# Nanobody mutations against a Lactobacillales DUF1858 protein

The target was a DUF1858 domain-containing protein from Lactobacillales. Its binding site combined a hydrophobic helical patch, bordered by lysines and glutamates, with loops carrying acidic side chains.

Target sequence: MNTIYLEDSVYTTITEHPEVKDLLVEIGFKPLNQPQMVHTVGRITNLIKGSKIAKVPLETIVETLEMNGYIVKESRD

Starting nanobody (VHH) sequence: QLQLVESGGGLVQAGGSMRLSCAASRNTDDFAVGWHRQAPGKQRELVAKIVYDLIRYADSVKGRFTISRDNTKNTVYLQMNSLKVEDTAVYYCAARDFDVGRRYWGQGTQVTVSS

In silico complex, binder last:
């Protein structure tokens, strides 16, 4: 099942779905091109917080993931 | 840490409108905020939620209900138009801290739609 949880860390999301990294870079998460950033900043942020930091609208993130076949949920519970 | 107080509920005729307010004890910028409702004998269901610019509605209320947030008043609103008897429920404001995942609930406000 290809479900992405917005409240999971960016690190967890990319580890479970490696192809998502390039999608996020394309829409504005440029620092994720650097593997060090995924392992450091990515562990302490999620896609909701990342939306504010990267100034990428959360709607854009969700639509991009859904267009690529993912079911997007807020949290695992 | 976060207290939520709903207001604005009451009795309204079918086809009418009502606005619910959820006053938060502090700024909710770092929370996903939403409205849930529970009719007698039914499970609580999500009605609407807002996270930054992301807004989502239950299919049963799309086009009739509008959620909005006024950060200067720490208040989230639910505008309910074209009300139906099936919208009768206790409406709860909920907030979820999307850093730590903690949920906070208000006490609820009754909305009764009469035919």
């Amino acid at each position: 099942m290809n479900t992405i949880y917005l409240e999971d860390s960016v690190y967890t999301t990319i580890t479970e779905h490696p192809e998502v990294k390039d999608l996020l870079v394309e829409i504005g998460f440029k620092p994720l091109n650097q593997p060090q950033m995924v392992h450091t900043v990515g562990r302490i942020t999620n896609l909701i917080k990342g939306s504010k930091i990267a100034k990428v609208p959360l709607e854009t993130i969700v639509e991009t993931l859904e267009m690529n076949g993912y079911i997007v949920k807020e949290s695992r519970d | 840490q976060l207290q939520l107080v709903e207001s604005g509920g009451g009795l309204v005729q079918a086809g009418g409108s009502m606005r619910l307010s959820c006053a938060a004890s502090r700024n909710t910028d770092d929370f996903a905020v939403g409205w849930h409702r529970q009719a007698p004998g039914k499970q609580r269901e999500l009605v609407a939620k807002i996270v930054y610019d992301l807004i989502r509605y239950a299919d049963s209320v799309k086009g009739r209900f509008t959620i909005s947030r006024d950060n200067t008043k720490n208040t989230v609103y639910l505008q309910m138009n074209s009300l139906k008897v099936e919208d009768t429920a206790v409406y709860y404001c909920a907030a979820r801290d999307f850093d730590v995942g903690r949920r906070y609930w208000g006490q609820g406000t009754q909305v009764t739609v009469s035919s």

Residues are numbered sequentially along each chain, without an antibody numbering scheme. Each mutant was built from and compared with the parent sequence, meaning the best design at that point. All structures and binding effects described here were computed, and none was measured experimentally.

## 1. R96Y

Arg96 in the binder's CDR3 formed salt bridges with target Glu7 and Asp77. Replacing it with tyrosine was predicted to be damaging. The mutant had no reliable pose, so lost charge pairing was only a possible explanation.

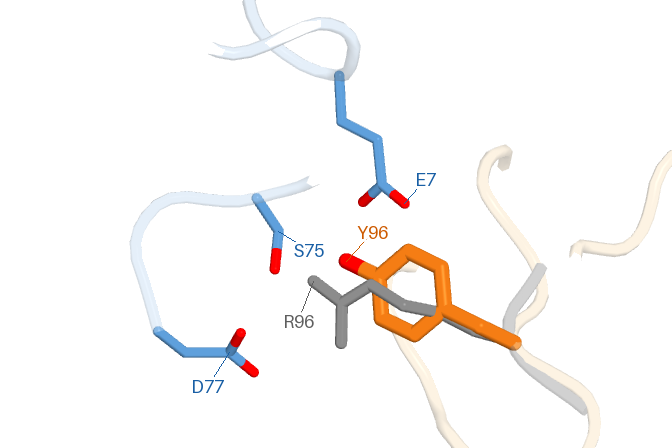
R96Y overlaid on the parent's pose, with the old side chain in gray, the new one in orange, and target Glu7, Ser75 and Asp77 in blue. Throughout, dashed lines are the polar contacts of just the one model drawn; the text counts only contacts that most of the models share.

## 2. F98E

Binder Phe98 lay against target Glu7, Ile48 and Lys49, and its backbone hydrogen-bonded to target Asn46. The glutamate mutant was a poorer predicted binder. Its placement was uncertain, but an acid would probably cover target Ile48 badly and repel Glu7.

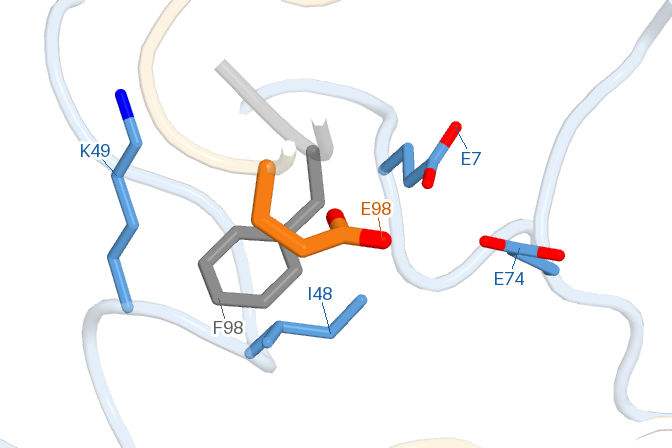
F98E with target Glu7, Ile48, Lys49 and Glu74.

## 3. L54D and R96Q

Leu54 in CDR2 touched target Leu58, Glu59 and Val62, while binder Arg96 paired with target Glu7 and Asp77. Together, the mutations were predicted to be harmful. No dependable complex emerged, and the cost could have come from an acid near target Glu59, the removal of arginine's charge, or both.

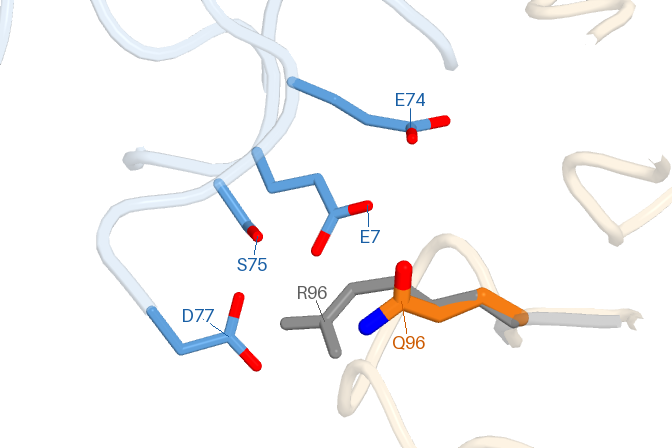
R96Q overlaid on the parent's pose, with target Glu7, Glu74, Ser75 and Asp77.

## 4. A32L and R96Y

Ala32 in CDR1 only grazed target Glu74, and binder Arg96 held its salt bridges to target Glu7 and Asp77. This double mutant was a far better predicted binder and became the parent sequence.

Leu32 rested against target Glu74, while Tyr96 hydrogen-bonded to target Glu7 and packed against both it and Ser75. Binder Leu54 and Phe98 also reached target Glu74. Binder Val51 lost its contact with target Leu58, and the Phe98 backbone lost its bond to target Asn46.

Since R96Y alone had been harmful, Leu32 made the difference when tyrosine was present, perhaps by filling a gap and settling the neighboring loops. A32L was not tried alone, so tyrosine's share of the gain remained unknown.

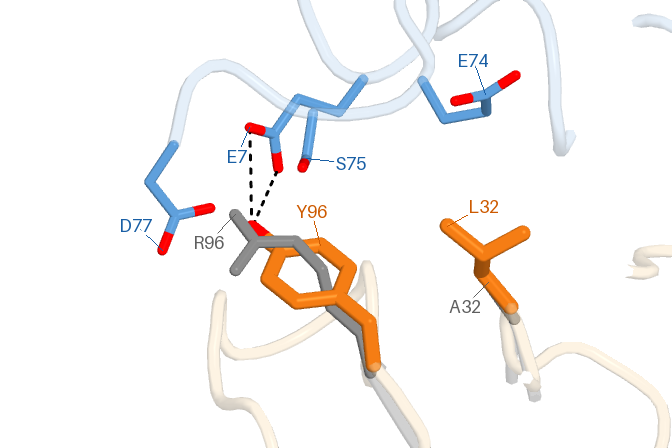
A32L and R96Y with target Glu7, Glu74, Ser75 and Asp77.

## 5. Y52D

Tyr52 in CDR2 leaned on target Ile48 and Lys52. Aspartate here was predicted to be very damaging. Although the pose was unresolved, the result suggested that nonpolar coverage mattered more than offering the lysine an opposite charge.

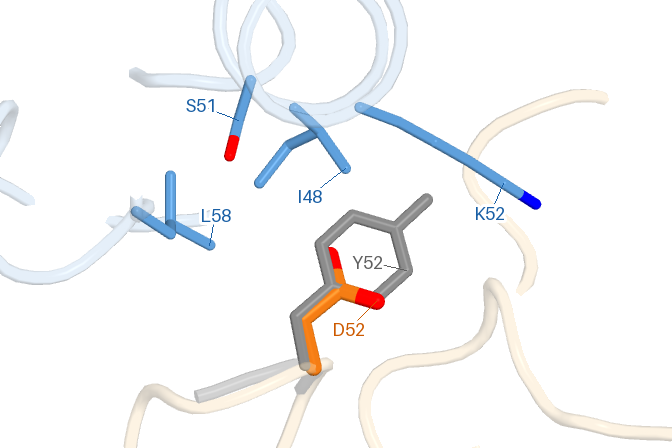
Y52D overlaid on the parent's pose, with target Ile48, Ser51, Lys52 and Leu58.

## 6. D53N

Binder Asp53 touched target Pro57 and Leu58 and hydrogen-bonded to the backbone of Leu58 and Glu59. The similarly sized asparagine gave a much poorer predicted binder, with no trustworthy pose. Backbone NH groups at the start of a helix often favor a negative charge, which the amide lacked.

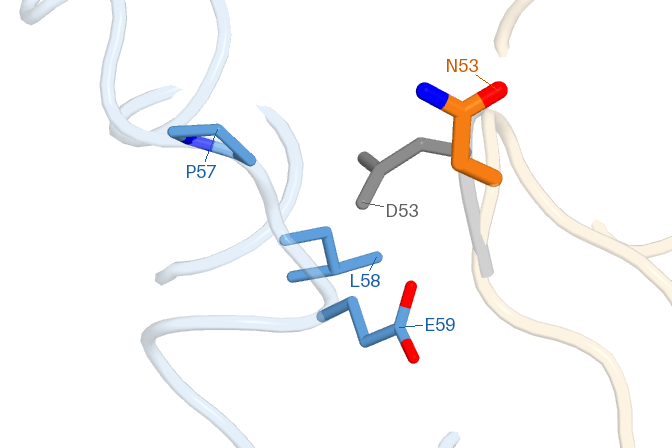
D53N with target Pro57, Leu58 and Glu59.

## 7. Y52E and F98H

Binder Tyr52 contacted target Ile48 and Lys52, and binder Phe98 now lay against target Glu7, Ile48 and Glu74. Changing both was predicted to be strongly harmful. The mutant could not be placed reliably. Both mutations may have made the surroundings of target Ile48 too polar, but their effects could not be separated.

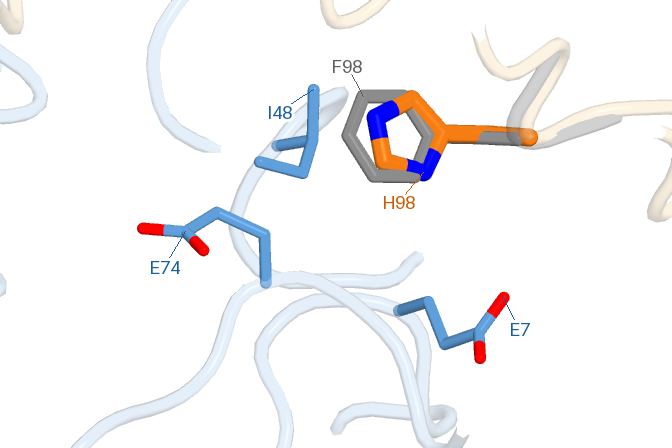
F98H overlaid on the parent's pose, with target Glu7, Ile48 and Glu74.

## 8. R103N

Arg103 in CDR3 formed a salt bridge with target Asp77. Its mutation to asparagine was predicted to be highly damaging and left the pose uncertain. With binder Arg96 already gone, a short, neutral side chain probably left that acid without a charged partner.

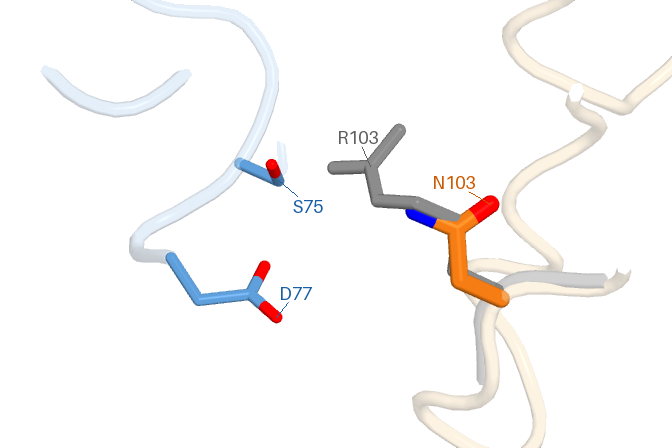
R103N overlaid on the parent's pose, with target Ser75 and Asp77.

## 9. Y52L

Leucine replaced binder Tyr52, whose ring rested on target Ile48 and Lys52. The mutation was predicted to be advantageous and joined A32L and R96Y in the parent sequence.

Leu52 kept both contacts and added target Leu58. Binder Val51 also regained target Leu58, while binder Leu54 lost touch with target Glu74. A branched aliphatic side chain seemed to fit this hydrophobic patch more closely than the larger, flat ring.

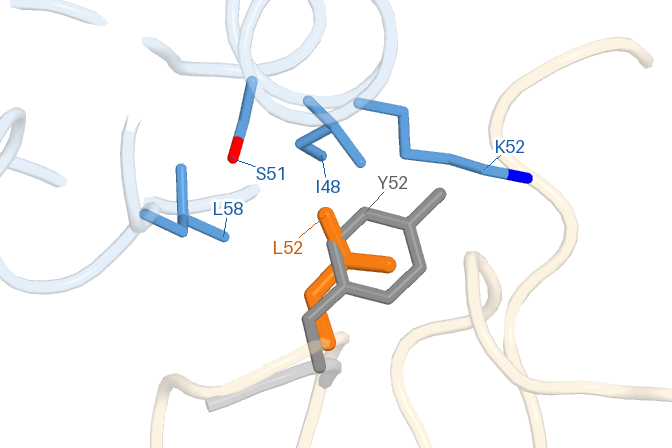
Y52L with target Ile48, Ser51, Lys52 and Leu58.

## 10. D53T

Binder Asp53, which sat against target Pro57 and Leu58 and bonded to the adjoining backbone, became threonine. The result was a far poorer predicted binder.

Thr53 still touched target Pro57 and hydrogen-bonded to the backbone of Leu58 and Glu59, but it no longer packed against Leu58. Taken with D53N, this suggested that aspartate's charge and shape mattered beyond hydrogen bonding alone.

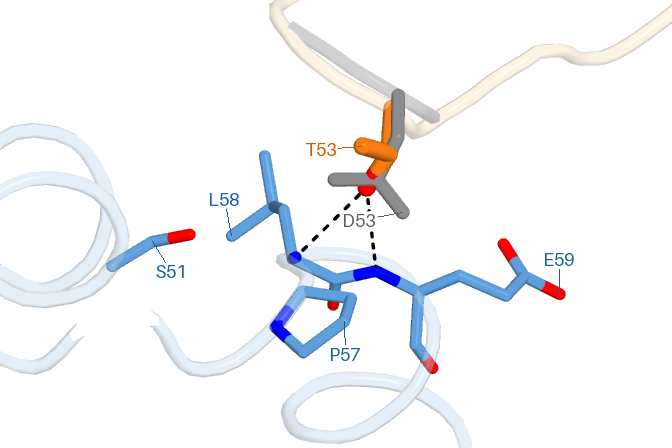
D53T with target Ser51, Pro57, Leu58 and Glu59.

## 11. R56K and F98K

Binder Arg56 paired with target Glu59, and binder Phe98 covered target Glu7, Ile48 and Glu74. Lysine at both positions was predicted to be very harmful, and no convincing pose was found. Lost aromatic packing or an altered salt bridge could each have contributed.

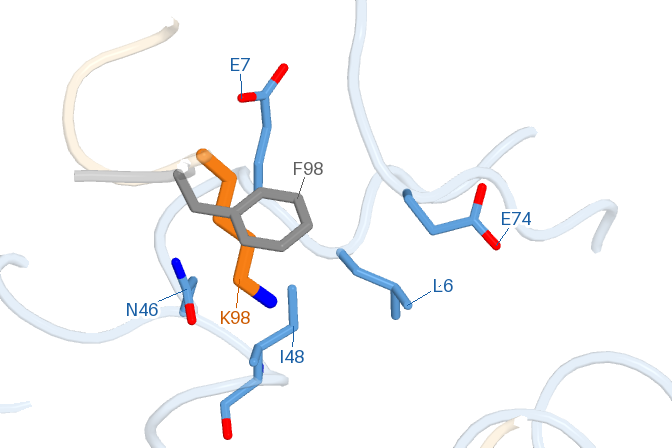
F98K overlaid on the parent's pose, with target Leu6, Glu7, Asn46, Ile48 and Glu74.

## 12. V51I and L52G

Binder Val51 touched target Leu58, while its neighbor Leu52 spanned target Ile48, Lys52 and Leu58. The double mutant was a much poorer predicted binder with no settled pose. Glycine probably left a cavity and loosened CDR2, although crowding by isoleucine could not be excluded.

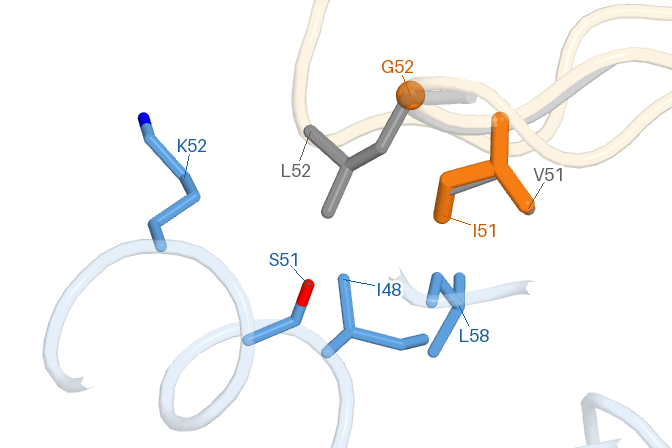
V51I and L52G overlaid on the parent's pose, with target Ile48, Ser51, Lys52 and Leu58.

## 13. Y96M

Binder Tyr96 hydrogen-bonded to target Glu7 and lay against target Ser75. Methionine was predicted to be severely damaging. Its contacts could not be established, but a flexible chain with neither ring nor hydroxyl was unlikely to reproduce those of tyrosine.

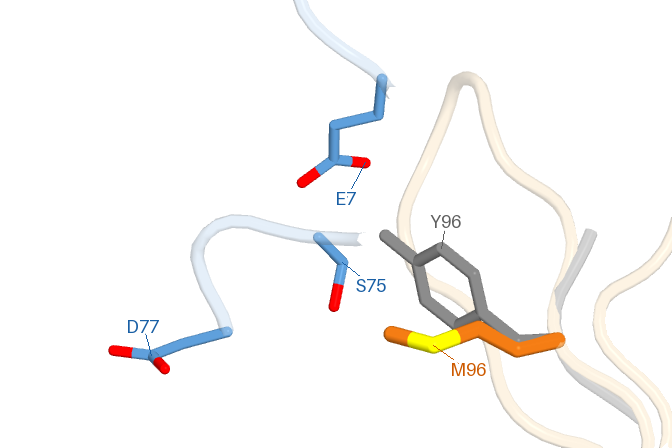
Y96M overlaid on the parent's pose, with target Glu7, Ser75 and Asp77.

## 14. L52N

Asparagine replaced binder Leu52, which sat among target Ile48, Lys52 and Leu58. This mutation was predicted to be highly harmful and gave no reliable complex. Because the side chains are similar in size, polarity was the likely problem, consistent with Y52D.

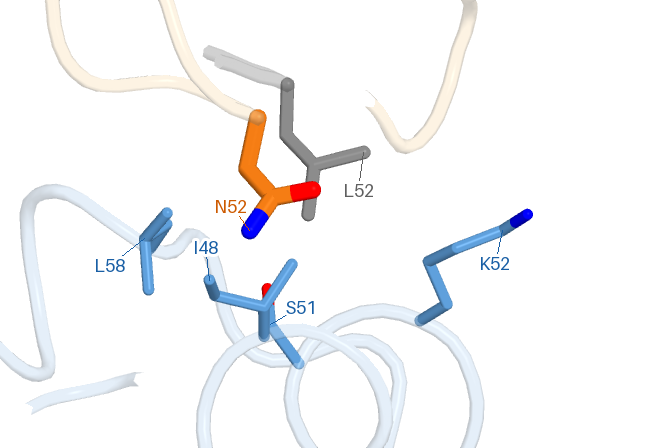
L52N overlaid on the parent's pose, with target Ile48, Ser51, Lys52 and Leu58.

## 15. Y96R and F98R

Binder Tyr96 engaged target Glu7 and Ser75, and binder Phe98 met target Glu7, Ile48 and Glu74. With arginine at both positions, the mutant was a far poorer predicted binder, and its placement was doubtful. Positive charge apparently could not make up for losing both rings, though neither mutation was isolated in this parent.

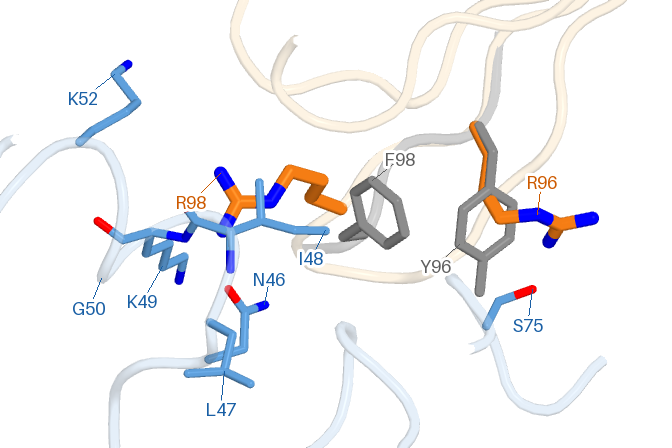
Y96R and F98R overlaid on the parent's pose, with target residues including Asn46, Ile48, Lys49, Lys52 and Ser75.

## 16. G101K

Gly101 in CDR3 had no consistent contact with the target. Lysine there was predicted to be helpful and was kept. It formed a salt bridge with target Glu7, probably adding attraction without sacrificing an existing interface side chain.

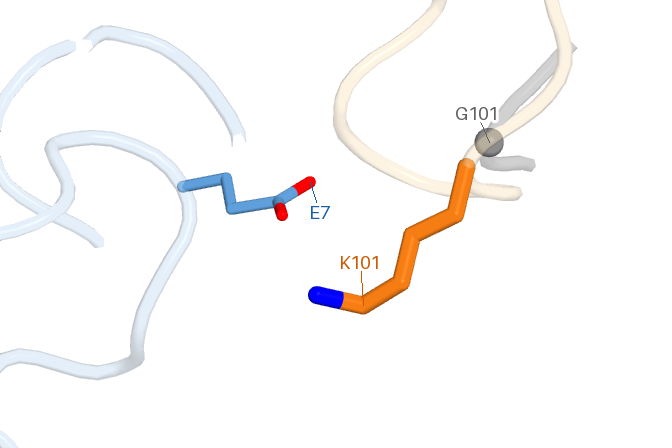
G101K with target Glu7.

## The final design and what the predictions favored

The best design carried A32L, Y52L, R96Y and G101K, and was a far better predicted binder than the starting nanobody. Its interface was modelled with confidence.

Final sequence: QLQLVESGGGLVQAGGSMRLSCAASRNTDDFLVGWHRQAPGKQRELVAKIVLDLIRYADSVKGRFTISRDNTKNTVYLQMNSLKVEDTAVYYCAAYDFDVKRRYWGQGTQVTVSS

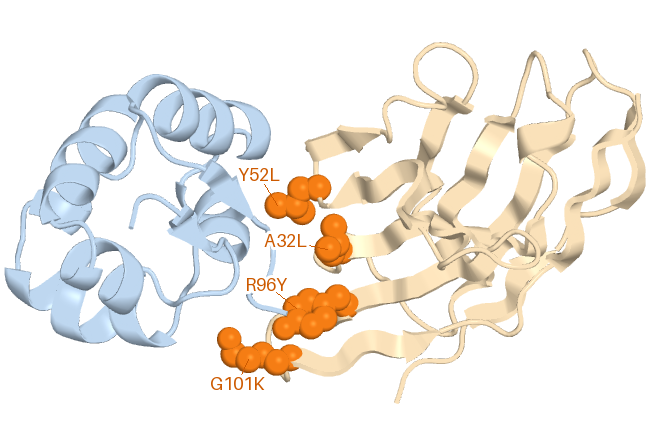
The final complex, with the target in pale blue, the binder in pale orange, and side chains that differ from the start as orange spheres.

The predictions favored hydrophobic CDR2 side chains over target Ile48, Leu58 and Val62. Leucine was the best residue tried at binder position 52, with Val51 and Leu54 packing nearby. Beside them, binder Asp53 was preferred for bonding to the target backbone at Leu58 and Glu59. Toward the target's loops, the favored combination was binder Leu32 against target Glu74, Tyr96 bonded to target Glu7, and Phe98 spanning target Glu7, Ile48 and Glu74.

Complementary charges surrounded this packing. Single mutants supported binder Arg103 opposite target Asp77 and binder Lys101 opposite target Glu7. The final model also paired binder Asp30, Lys49, Arg56 and Asp99 with target Lys52, Glu74, Glu59 and Lys49, respectively, though none of these pairs was tested individually.

The predictions disfavored small polar or acidic residues at binder position 52, neutral substitutes for Asp53 or Arg103, and loss of Tyr96 once Leu32 was present. Every mutant lacking Phe98 was also a poorer predicted binder. New charge was favored where it reached a partner from an unused position, and disfavored where it replaced a side chain already packed against the target.